# Fitting a nanobody to a helical surface and its neighboring loop

The binder covers a surface of helices and an adjoining loop, where hydrophobic side chains lie among charged ones. The target is a C4-type zinc ribbon domain-containing protein from a candidate division WOR-3 bacterium, possibly just one domain of it. The binder is a 125-residue nanobody.

Target sequence: MNPTLELLRALEEFDMIIRDLQRPDYKKLGFAMGKNVVLFLKSVEEEREKIRKKIDKNLLAEYDRIKKRYGERVVVQVVKDFCGGCYVKLPSGIAARCQNEILTCPHCGRFLYRIK

Starting binder: DVQLVESGGGLVQPGGSLRLSCAASGRTFSYRAMGWFRQAPGKEREFVVAIALGVIAGDAVSLEGRFTISRDNAKNTVYLQINSLRPEDTAVYYCASPRRLLTLFPNIPEDYAYWGQGTLVTVSS

The predicted pose of the binder on its target:
Amino acid sequence: MNPTLELLRALEEFDMIIRDLQRPDYKKLGFAMGKNVVLFLKSVEEEREKIRKKIDKNLLAEYDRIKKRYGERVVVQVVKDFCGGCYVKLPSGIAARCQNEILTCPHCGRFLYRIK
Amino acid sequence: DVQLVESGGGLVQPGGSLRLSCAASGRTFSYRAMGWFRQAPGKEREFVVAIALGVIAGDAVSLEGRFTISRDNAKNTVYLQINSLRPEDTAVYYCASPRRLLTLFPNIPEDYAYWGQGTLVTVSS
């Protein structure tokens, strides 16, 4: 997988954890960190900023725009040539290239990845 | 996607110590939550301790502080130091990691997708 795409996927996972920890009902999730949750959130936020600094600013701006629009599922898997976010069939040129290149869905703008 | 290989198990006398190692594959090891579980004969798999981004999850009172987790990101390796070993610590010890990089439920084995084959620790008098 492209190294920058791995960073974008990691960034989304960090964003998801931060969002989940801010939910009023996080105790319903069986949270096991106990008193360490404050330290964990701080560490997640710090590492999130480090990850963002490693990503090209134009790609990061595009990530932030898509996240603002959809909230989640910014970086999605290609499944049988379909976008895993909006489920529209991808042009064959995009579906074939997204294993090696950083590409976005032409319909929804989400970043695409393929697991081999 | 992530391969885990434990080592360091063996036969130890009560009161002794062991350090278990878990070598992990992957480029994002430093972000990845890592946990240790154990399974004694005839018992269910039991959570021991986990680490994520330098934060440790585990009940030190229930384990009496005898288990210490650490990681070396340069070597893609997580360690479990077991001190003051007792016969009831006899078990197969497993290193594990969630499908995602992080988990809010480090004590729940069902949240873990990647498992090593285990390393046997035997504590006998």
């Amino acid at each position: 997988m492209n190294p920058t795409l791995e960073l974008l996927r990691a960034l989304e996972e960090f964003d998801m954890i931060i969002r989940d920890l801010q939910r009023p009902d996080y105790k319903k999730l069986g949270f096991a960190m106990g008193k360490n949750v404050v330290l964990f959130l701080k560490s997640v936020e710090e590492e999130r900023e480090k990850i963002r600094k490693k990503i090209d600013k134009n790609l990061l701006a595009e990530y932030d725009r898509i996240k603002k629009r959809y909230g989640e599922r910014v970086v999605v898997q290609v499944v049988k040539d379909f976008c895993g976010g909006c489920y529209v069939k991808l042009p064959s040129g995009i579906a074939a290239r997204c294993q090696n290149e950083i590409l976005t869905c032409p319909h929804c703008g989400r970043f695409l990845y393929r697991i081999k | 996607d992530v391969q885990l290989v434990e080592s360091g198990g063996g036969l130890v006398q009560p009161g002794g110590s062991l350090r278990l190692s878990c070598a992990a594959s992957g480029r994002t090891f430093s972000y990845r939550a890592m946990g240790w579980f154990r399974q004694a004969p005839g018992k269910e798999r039991e959570f021991v301790v986990a680490i994520a981004l330098g934060v440790i999850a585990g009940d030190a009172v229930s384990l009496e502080g005898r288990f210490t987790i650490s990681r070396d990101n340069a070597k893609n390796t997580v360690y479990l130091q077991i001190n003051s070993l007792r016969p009831e610590d006899t078990a197969v010890y497993y290193c594990a990691s969630p499908r995602r990089l992080l988990t809010l439920f480090p004590n729940i084995p069902e949240d873990y997708a990647y498992w090593g084959q285990g390393t046997l620790v035997t504590v006998s008098s």

Numbering runs sequentially along each chain, without an antibody scheme. Every structure and binding outcome here is computed rather than measured.

Initially, the binder's CDR1 loop reaches target E6, F14, I51 and K54. CDR2 lies mainly along the target's N36 to E47 stretch, while CDR3 runs from target A10 to the loop around A32. All mutations are in the binder, and each trial starts from the best design so far.

## Trial 1

Problem: With Y to L at position 31 and R to T at 100, is the binder predicted to bind worse?

Solution: No, better, and both mutations are kept. Binder L31 gives up tyrosine's hydrogen bond to target K54 but still touches F14 and I51, adding E47. Binder T100 stays against target E13 and loses M16. Nonpolar fit may matter more here than that hydrogen bond, though neither mutation is tested alone.

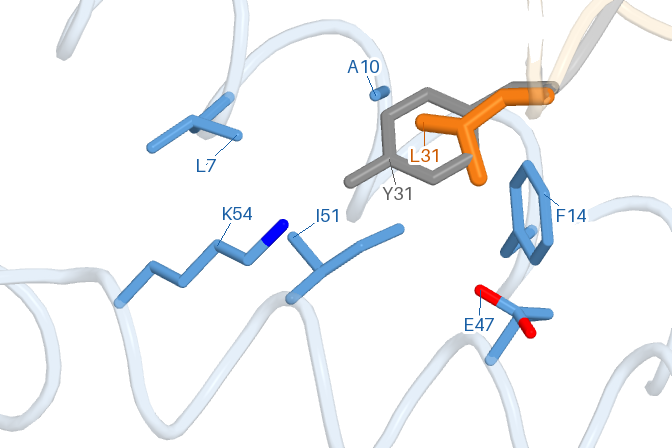
Y to L at position 31 near target F14, E47, I51 and K54, with the old side chain gray, the new one orange and target residues blue. Each close-up shows one of several predicted models, with close polar atoms joined by dashes; the text counts only contacts that most of the models share.

## Trial 2

Problem: Compare the best design so far with a variant carrying A to L at position 33, A to S at 57 and F to R at 105. Which is predicted to bind more tightly?

Solution: The variant, which carries forward. Binder S57 trades contact with target M33 for a hydrogen bond to the A32 backbone, plausibly suiting a loop with exposed peptide groups. Binder R105 touches target G30 without phenylalanine's L29 contact, and binder L33 has no lasting partner.

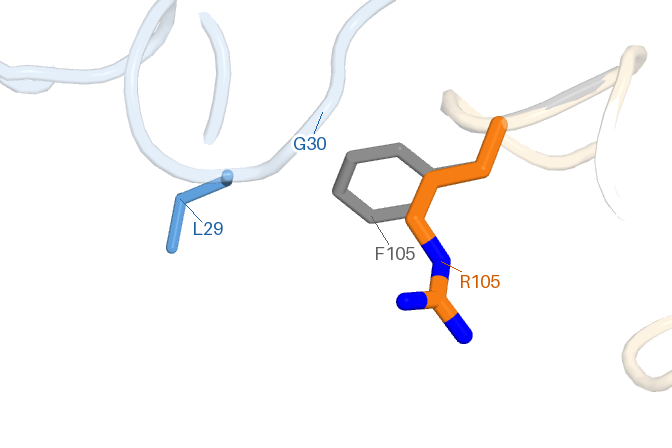
F to R at position 105 beside target L29 and G30.

## Trial 3

Problem: Is affinity predicted to rise or fall with L to W at position 53, V to W at 55 and P to T at 106?

Solution: Neither; it is about unchanged, so the variant is set aside. The binder gains hydrogen bonds from W53 to target S43, and from W55 and T106 to the target's loop backbone. Losses elsewhere, including binder L102 against target F14, may offset them.

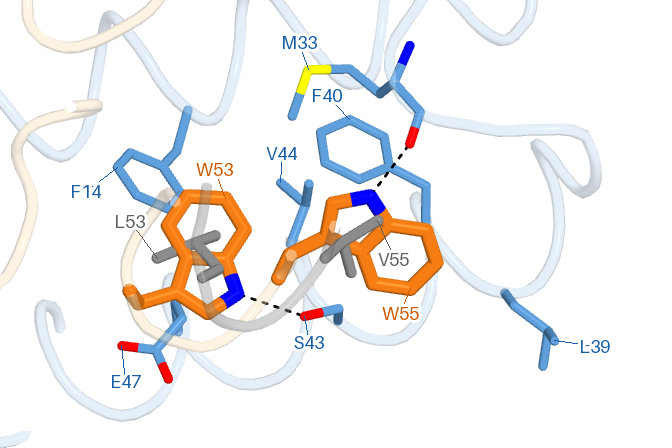
L to W at position 53 and V to W at 55 among target F14, M33, F40 and S43.

## Trial 4

Problem: Do L to N at position 53, L to I at 104 and R to N at 105 leave the target bound more firmly in the prediction?

Solution: No, far less firmly. Both asparagines only graze the target, and polar N53 seems poorly suited to target F14 and V44. Binder I104 reaches target L29 but loses F40 and the backbone hydrogen bond with A32.

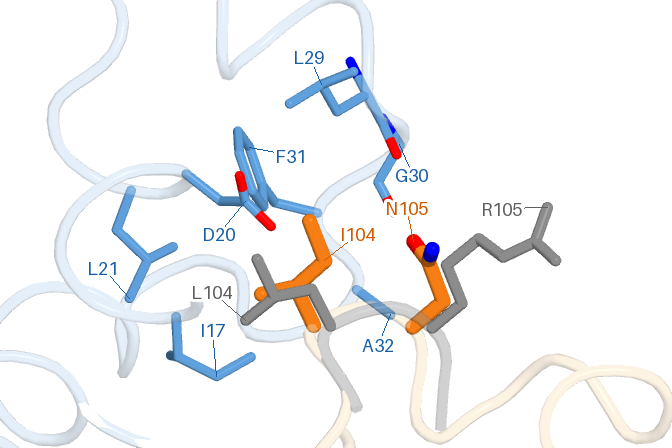
L to I at position 104 and R to N at 105 near target I17, L21, G30 and A32.

## Trial 5

Problem: Would L to K at position 31, T to K at 100 and L to A at 101 make predicted binding worse or better?

Solution: Far worse. No reliable arrangement of the complex emerges, so the new contacts are unknown. Lysine at 31 would bring charge beside target F14 and I51, and alanine would remove most of the side chain covering target A10 and E13.

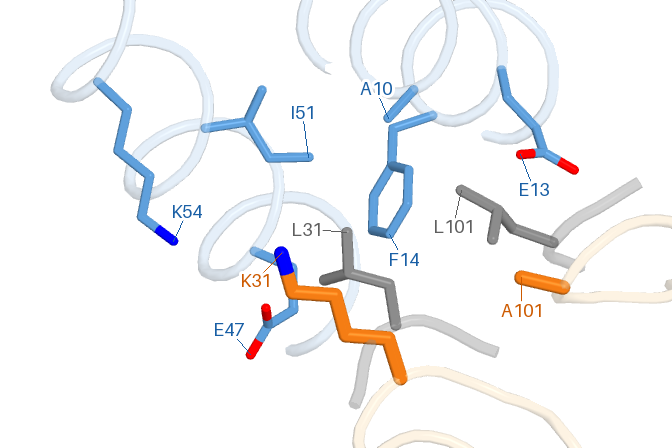
L to K at position 31 and L to A at 101 near target A10, E13, F14 and I51.

## Trial 6

Problem: How do S to F at position 57, L to F at 104 and N to Y at 107 rate for predicted binding?

Solution: Harmful, most likely. Binder F57 and Y107 both reach target M33, but the hydrogen bonds from positions 57 and 104 to the target A32 backbone disappear. Binder F104 also loses target I17, F31 and F40, suggesting that its ring fits less well than leucine.

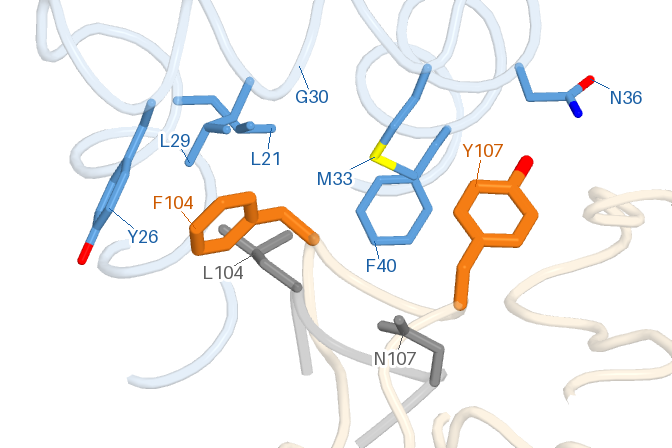
L to F at position 104 and N to Y at 107 near target L21, L29 and M33.

## Trial 7

Problem: Is a variant with V to Y at position 55 and L to E at 101 expected to bind worse?

Solution: Yes, far worse, and its placement is too uncertain to read contacts. Glutamate at 101 would sit beside target E13, where like charges could repel. Bulk at 55 is a less convincing explanation, since trial 3 accommodates tryptophan there.

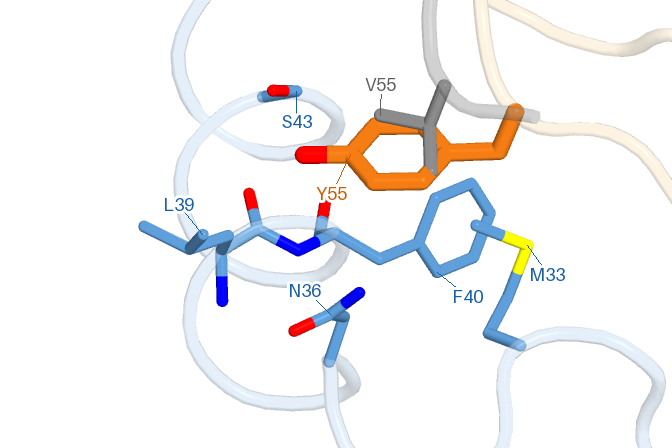
V to Y at position 55 near target N36, L39 and F40.

## Trial 8

Problem: Which is predicted to bind more tightly, the best design so far or a variant with R to K at position 27, A to P at 52 and L to F at 101?

Solution: The existing design, by a wide margin. Binder K27 loses arginine's salt bridge to target E6 and hydrogen bond to the M1 backbone. Binder F101 keeps leucine's contacts and adds target R9. Binder P52 meets target M33 and F40, while V55 loses N36 and F40, perhaps because proline reshapes CDR2.

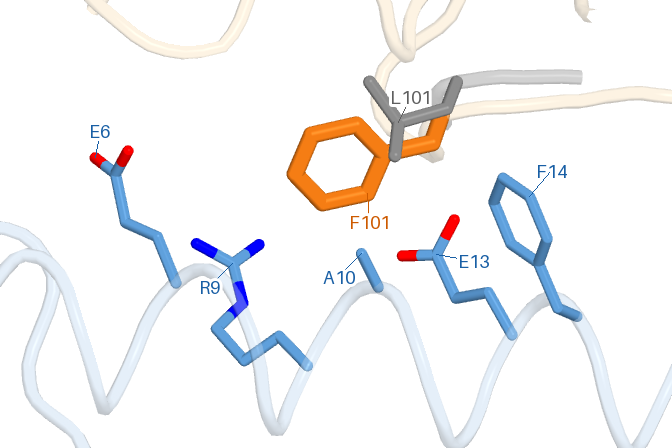
L to F at position 101 near target R9, A10 and E13.

## Trial 9

Problem: Does the binder gain or lose predicted affinity with L to G at position 101 and L to V at 102?

Solution: It loses a great deal, and the model cannot place it with confidence. The leucines cover target A10, E13, F14, I17 and F40. Removing one side chain and shortening the other probably leaves this surface underfilled.

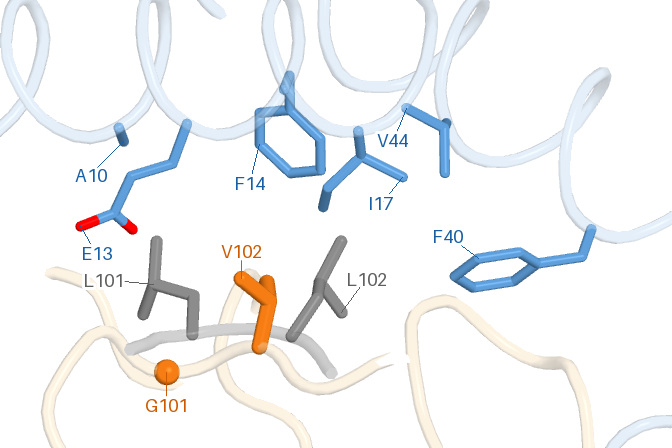
L to G at position 101 and L to V at 102 near target A10, E13, F14 and I17.

## Trial 10

Problem: Is the target predicted to be held more firmly after T to Y at position 28 and L to M at 53?

Solution: No, less firmly. Binder Y28 settles against target E6 and L7, and M53 adds target F40 to leucine's contacts. Binder R27 loses its hydrogen bond to the target M1 backbone, but otherwise the contacts do little to explain the decline.

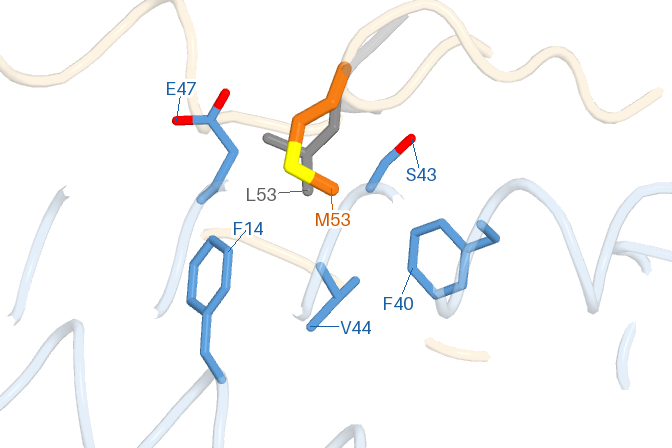
L to M at position 53 among target F14, F40, S43, V44 and E47.

## Trial 11

Problem: Would T to Q at position 100, L to F at 102 and L to P at 104 make modelled binding worse or better?

Solution: Far worse. Binder Q100 still meets target E13, but F102 leaves F14 for M33. Binder P104, which lacks a backbone NH, loses the hydrogen bond with target A32 and contact with I17, L21, F31 and F40. Binder S57, R105 and P106 also lose contacts with the target loop, suggesting wider disruption.

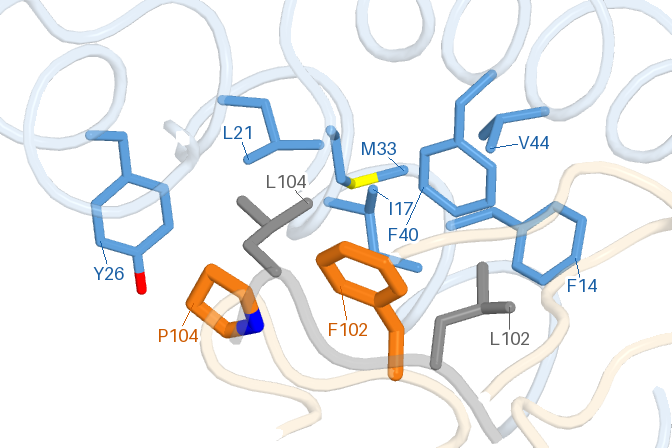
L to F at position 102 and L to P at 104 near target F14, I17, L21 and F40.

## Trial 12

Problem: Rate the predicted effect on binding of L to V at position 53, T to V at 103 and I to R at 108.

Solution: Beneficial, most likely, and all three are kept. Binder V53 swaps target V44 for F40 while retaining F14, S43 and E47. Binder L33 and V55 now reach target M33, and L101 reaches F14, so the interface may settle differently around the smaller valine. Binder V103 only brushes the target and R108 makes no lasting contact, but indirect contributions remain possible.

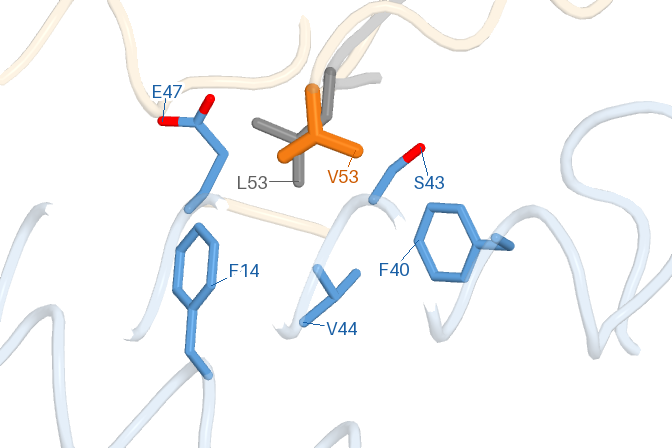
L to V at position 53 among target F14, F40, S43, V44 and E47.

## Trial 13

Problem: With L to R at position 33, R to P at 105 and P to M at 106, is binding predicted to be worse?

Solution: Yes, far worse, with no dependable model of the complex. The replaced residues touch target G30, A32 and M33. Shifting the proline could distort CDR3, and arginine may be a poor partner for the target's nonpolar M33.

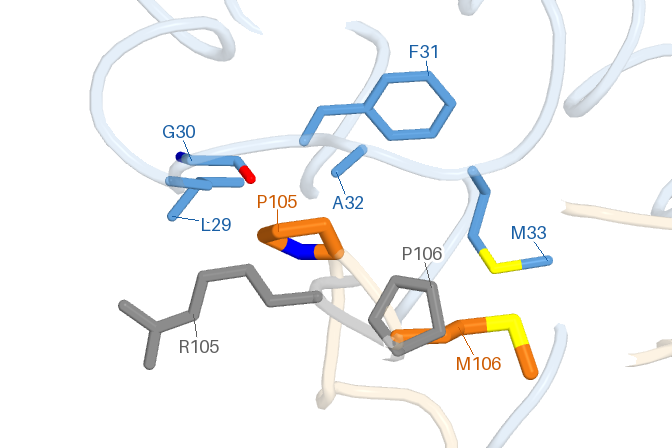
R to P at position 105 and P to M at 106, laid onto the earlier design's pose beside target L29 to M33.

## Trial 14

Problem: Compare the best design so far with a variant carrying S to Y at position 57 and L to I at 102. Which is expected to bind more tightly?

Solution: The existing design. Binder Y57 rests on target A32 and M33 but forfeits serine's hydrogen bond, by now made to the G34 backbone. Binder I102 gains target I17 as L104 loses it. L104 adds a backbone hydrogen bond with target M33, apparently too little to compensate.

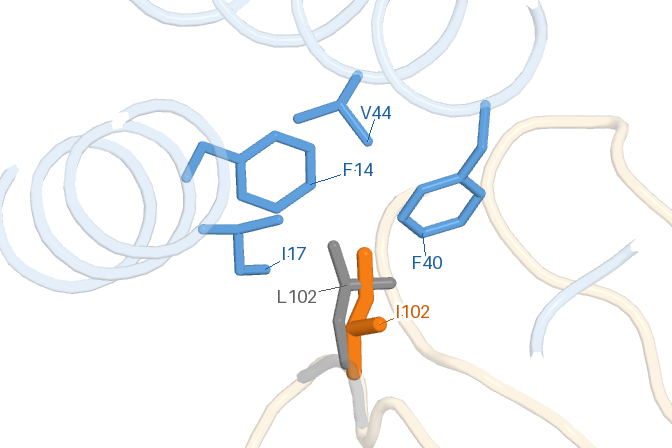
L to I at position 102 near target F14, I17 and F40.

## Trial 15

Problem: Does predicted affinity rise or fall with L to Y at position 31, V to F at 55 and P to M at 106?

Solution: It falls sharply. Binder Y31 regains its hydrogen bond to target K54 and F55 adds N36 and L39, but M106 leaves A32 and M33 for F40. Contacts that binder L33, V53 and L101 gained in trial 12 vanish, so the larger side chains may disturb their neighbors' fit.

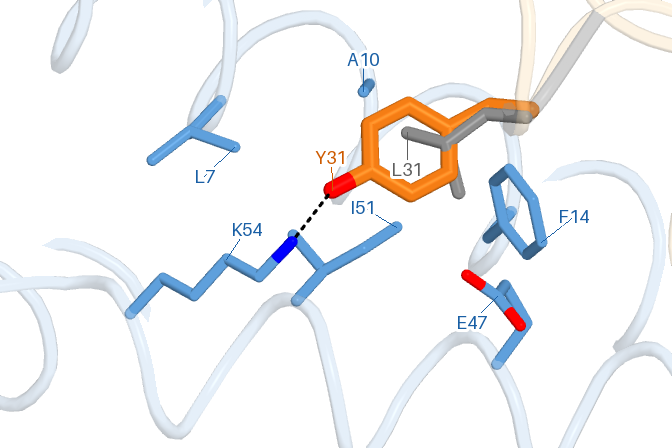
L to Y at position 31 near target L7, F14, E47, I51 and K54.

## Trial 16

Problem: Do V to L at position 53, S to I at 57 and L to I at 104 leave the target bound more firmly in the prediction?

Solution: No, less firmly. Binder L53 trades target F40 for V44, and I57 touches M33 without bonding to the G34 backbone. Binder I104 loses target F31 and, as in trial 4, the hydrogen bond with A32. Branching next to the backbone may hinder that pairing.

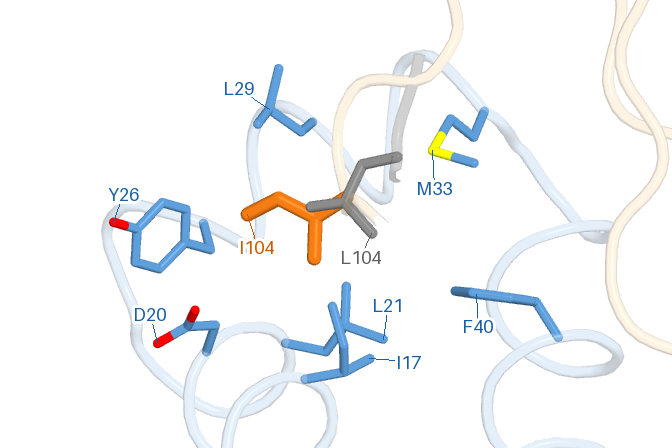
L to I at position 104 near target I17, D20, L21 and L29.

## What the target wants from a binder

The best design overall comes from trial 12 and accumulates the mutations of trials 1, 2 and 12. It is predicted to bind far better than the start, with a confidently modelled interface.

Final binder: DVQLVESGGGLVQPGGSLRLSCAASGRTFSLRLMGWFRQAPGKEREFVVAIAVGVISGDAVSLEGRFTISRDNAKNTVYLQINSLRPEDTAVYYCASPRTLLVLRPNRPEDYAYWGQGTLVTVSS

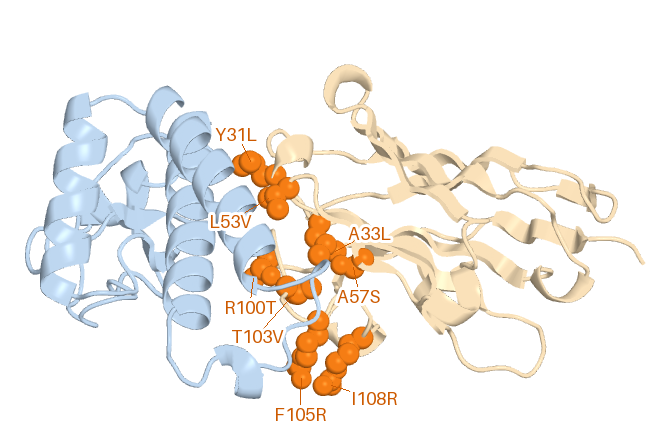
The whole final complex, with the target pale blue, the binder pale orange and side chains that differ from the start as orange spheres.

Because mutations always come in groups, individual preferences are inferences. The predictions favor aliphatic side chains around target F14: leucine at binder positions 31, 101 and 102, and valine at 53. They favor leucine at 104, which covers target I17, L21, L29 and F31 while pairing its backbone with A32. Every variant replacing L101, L102 or L104 fares worse.

Along the target loop, they favor a small hydrogen-bonding serine at binder position 57, with nonpolar L33, V55 and P106 against target M33 and R105 beside G30. At the edge, binder R27 supplies a positive charge for target E6, and T100 rests against E13.

The predictions argue against charge at binder positions 31 and 101, asparagine at 53, bulky replacements at 57, and new prolines at 104 or 105. Extra bulk that adds contacts brings no reliable benefit, especially when hydrogen bonds to the target's backbone are lost.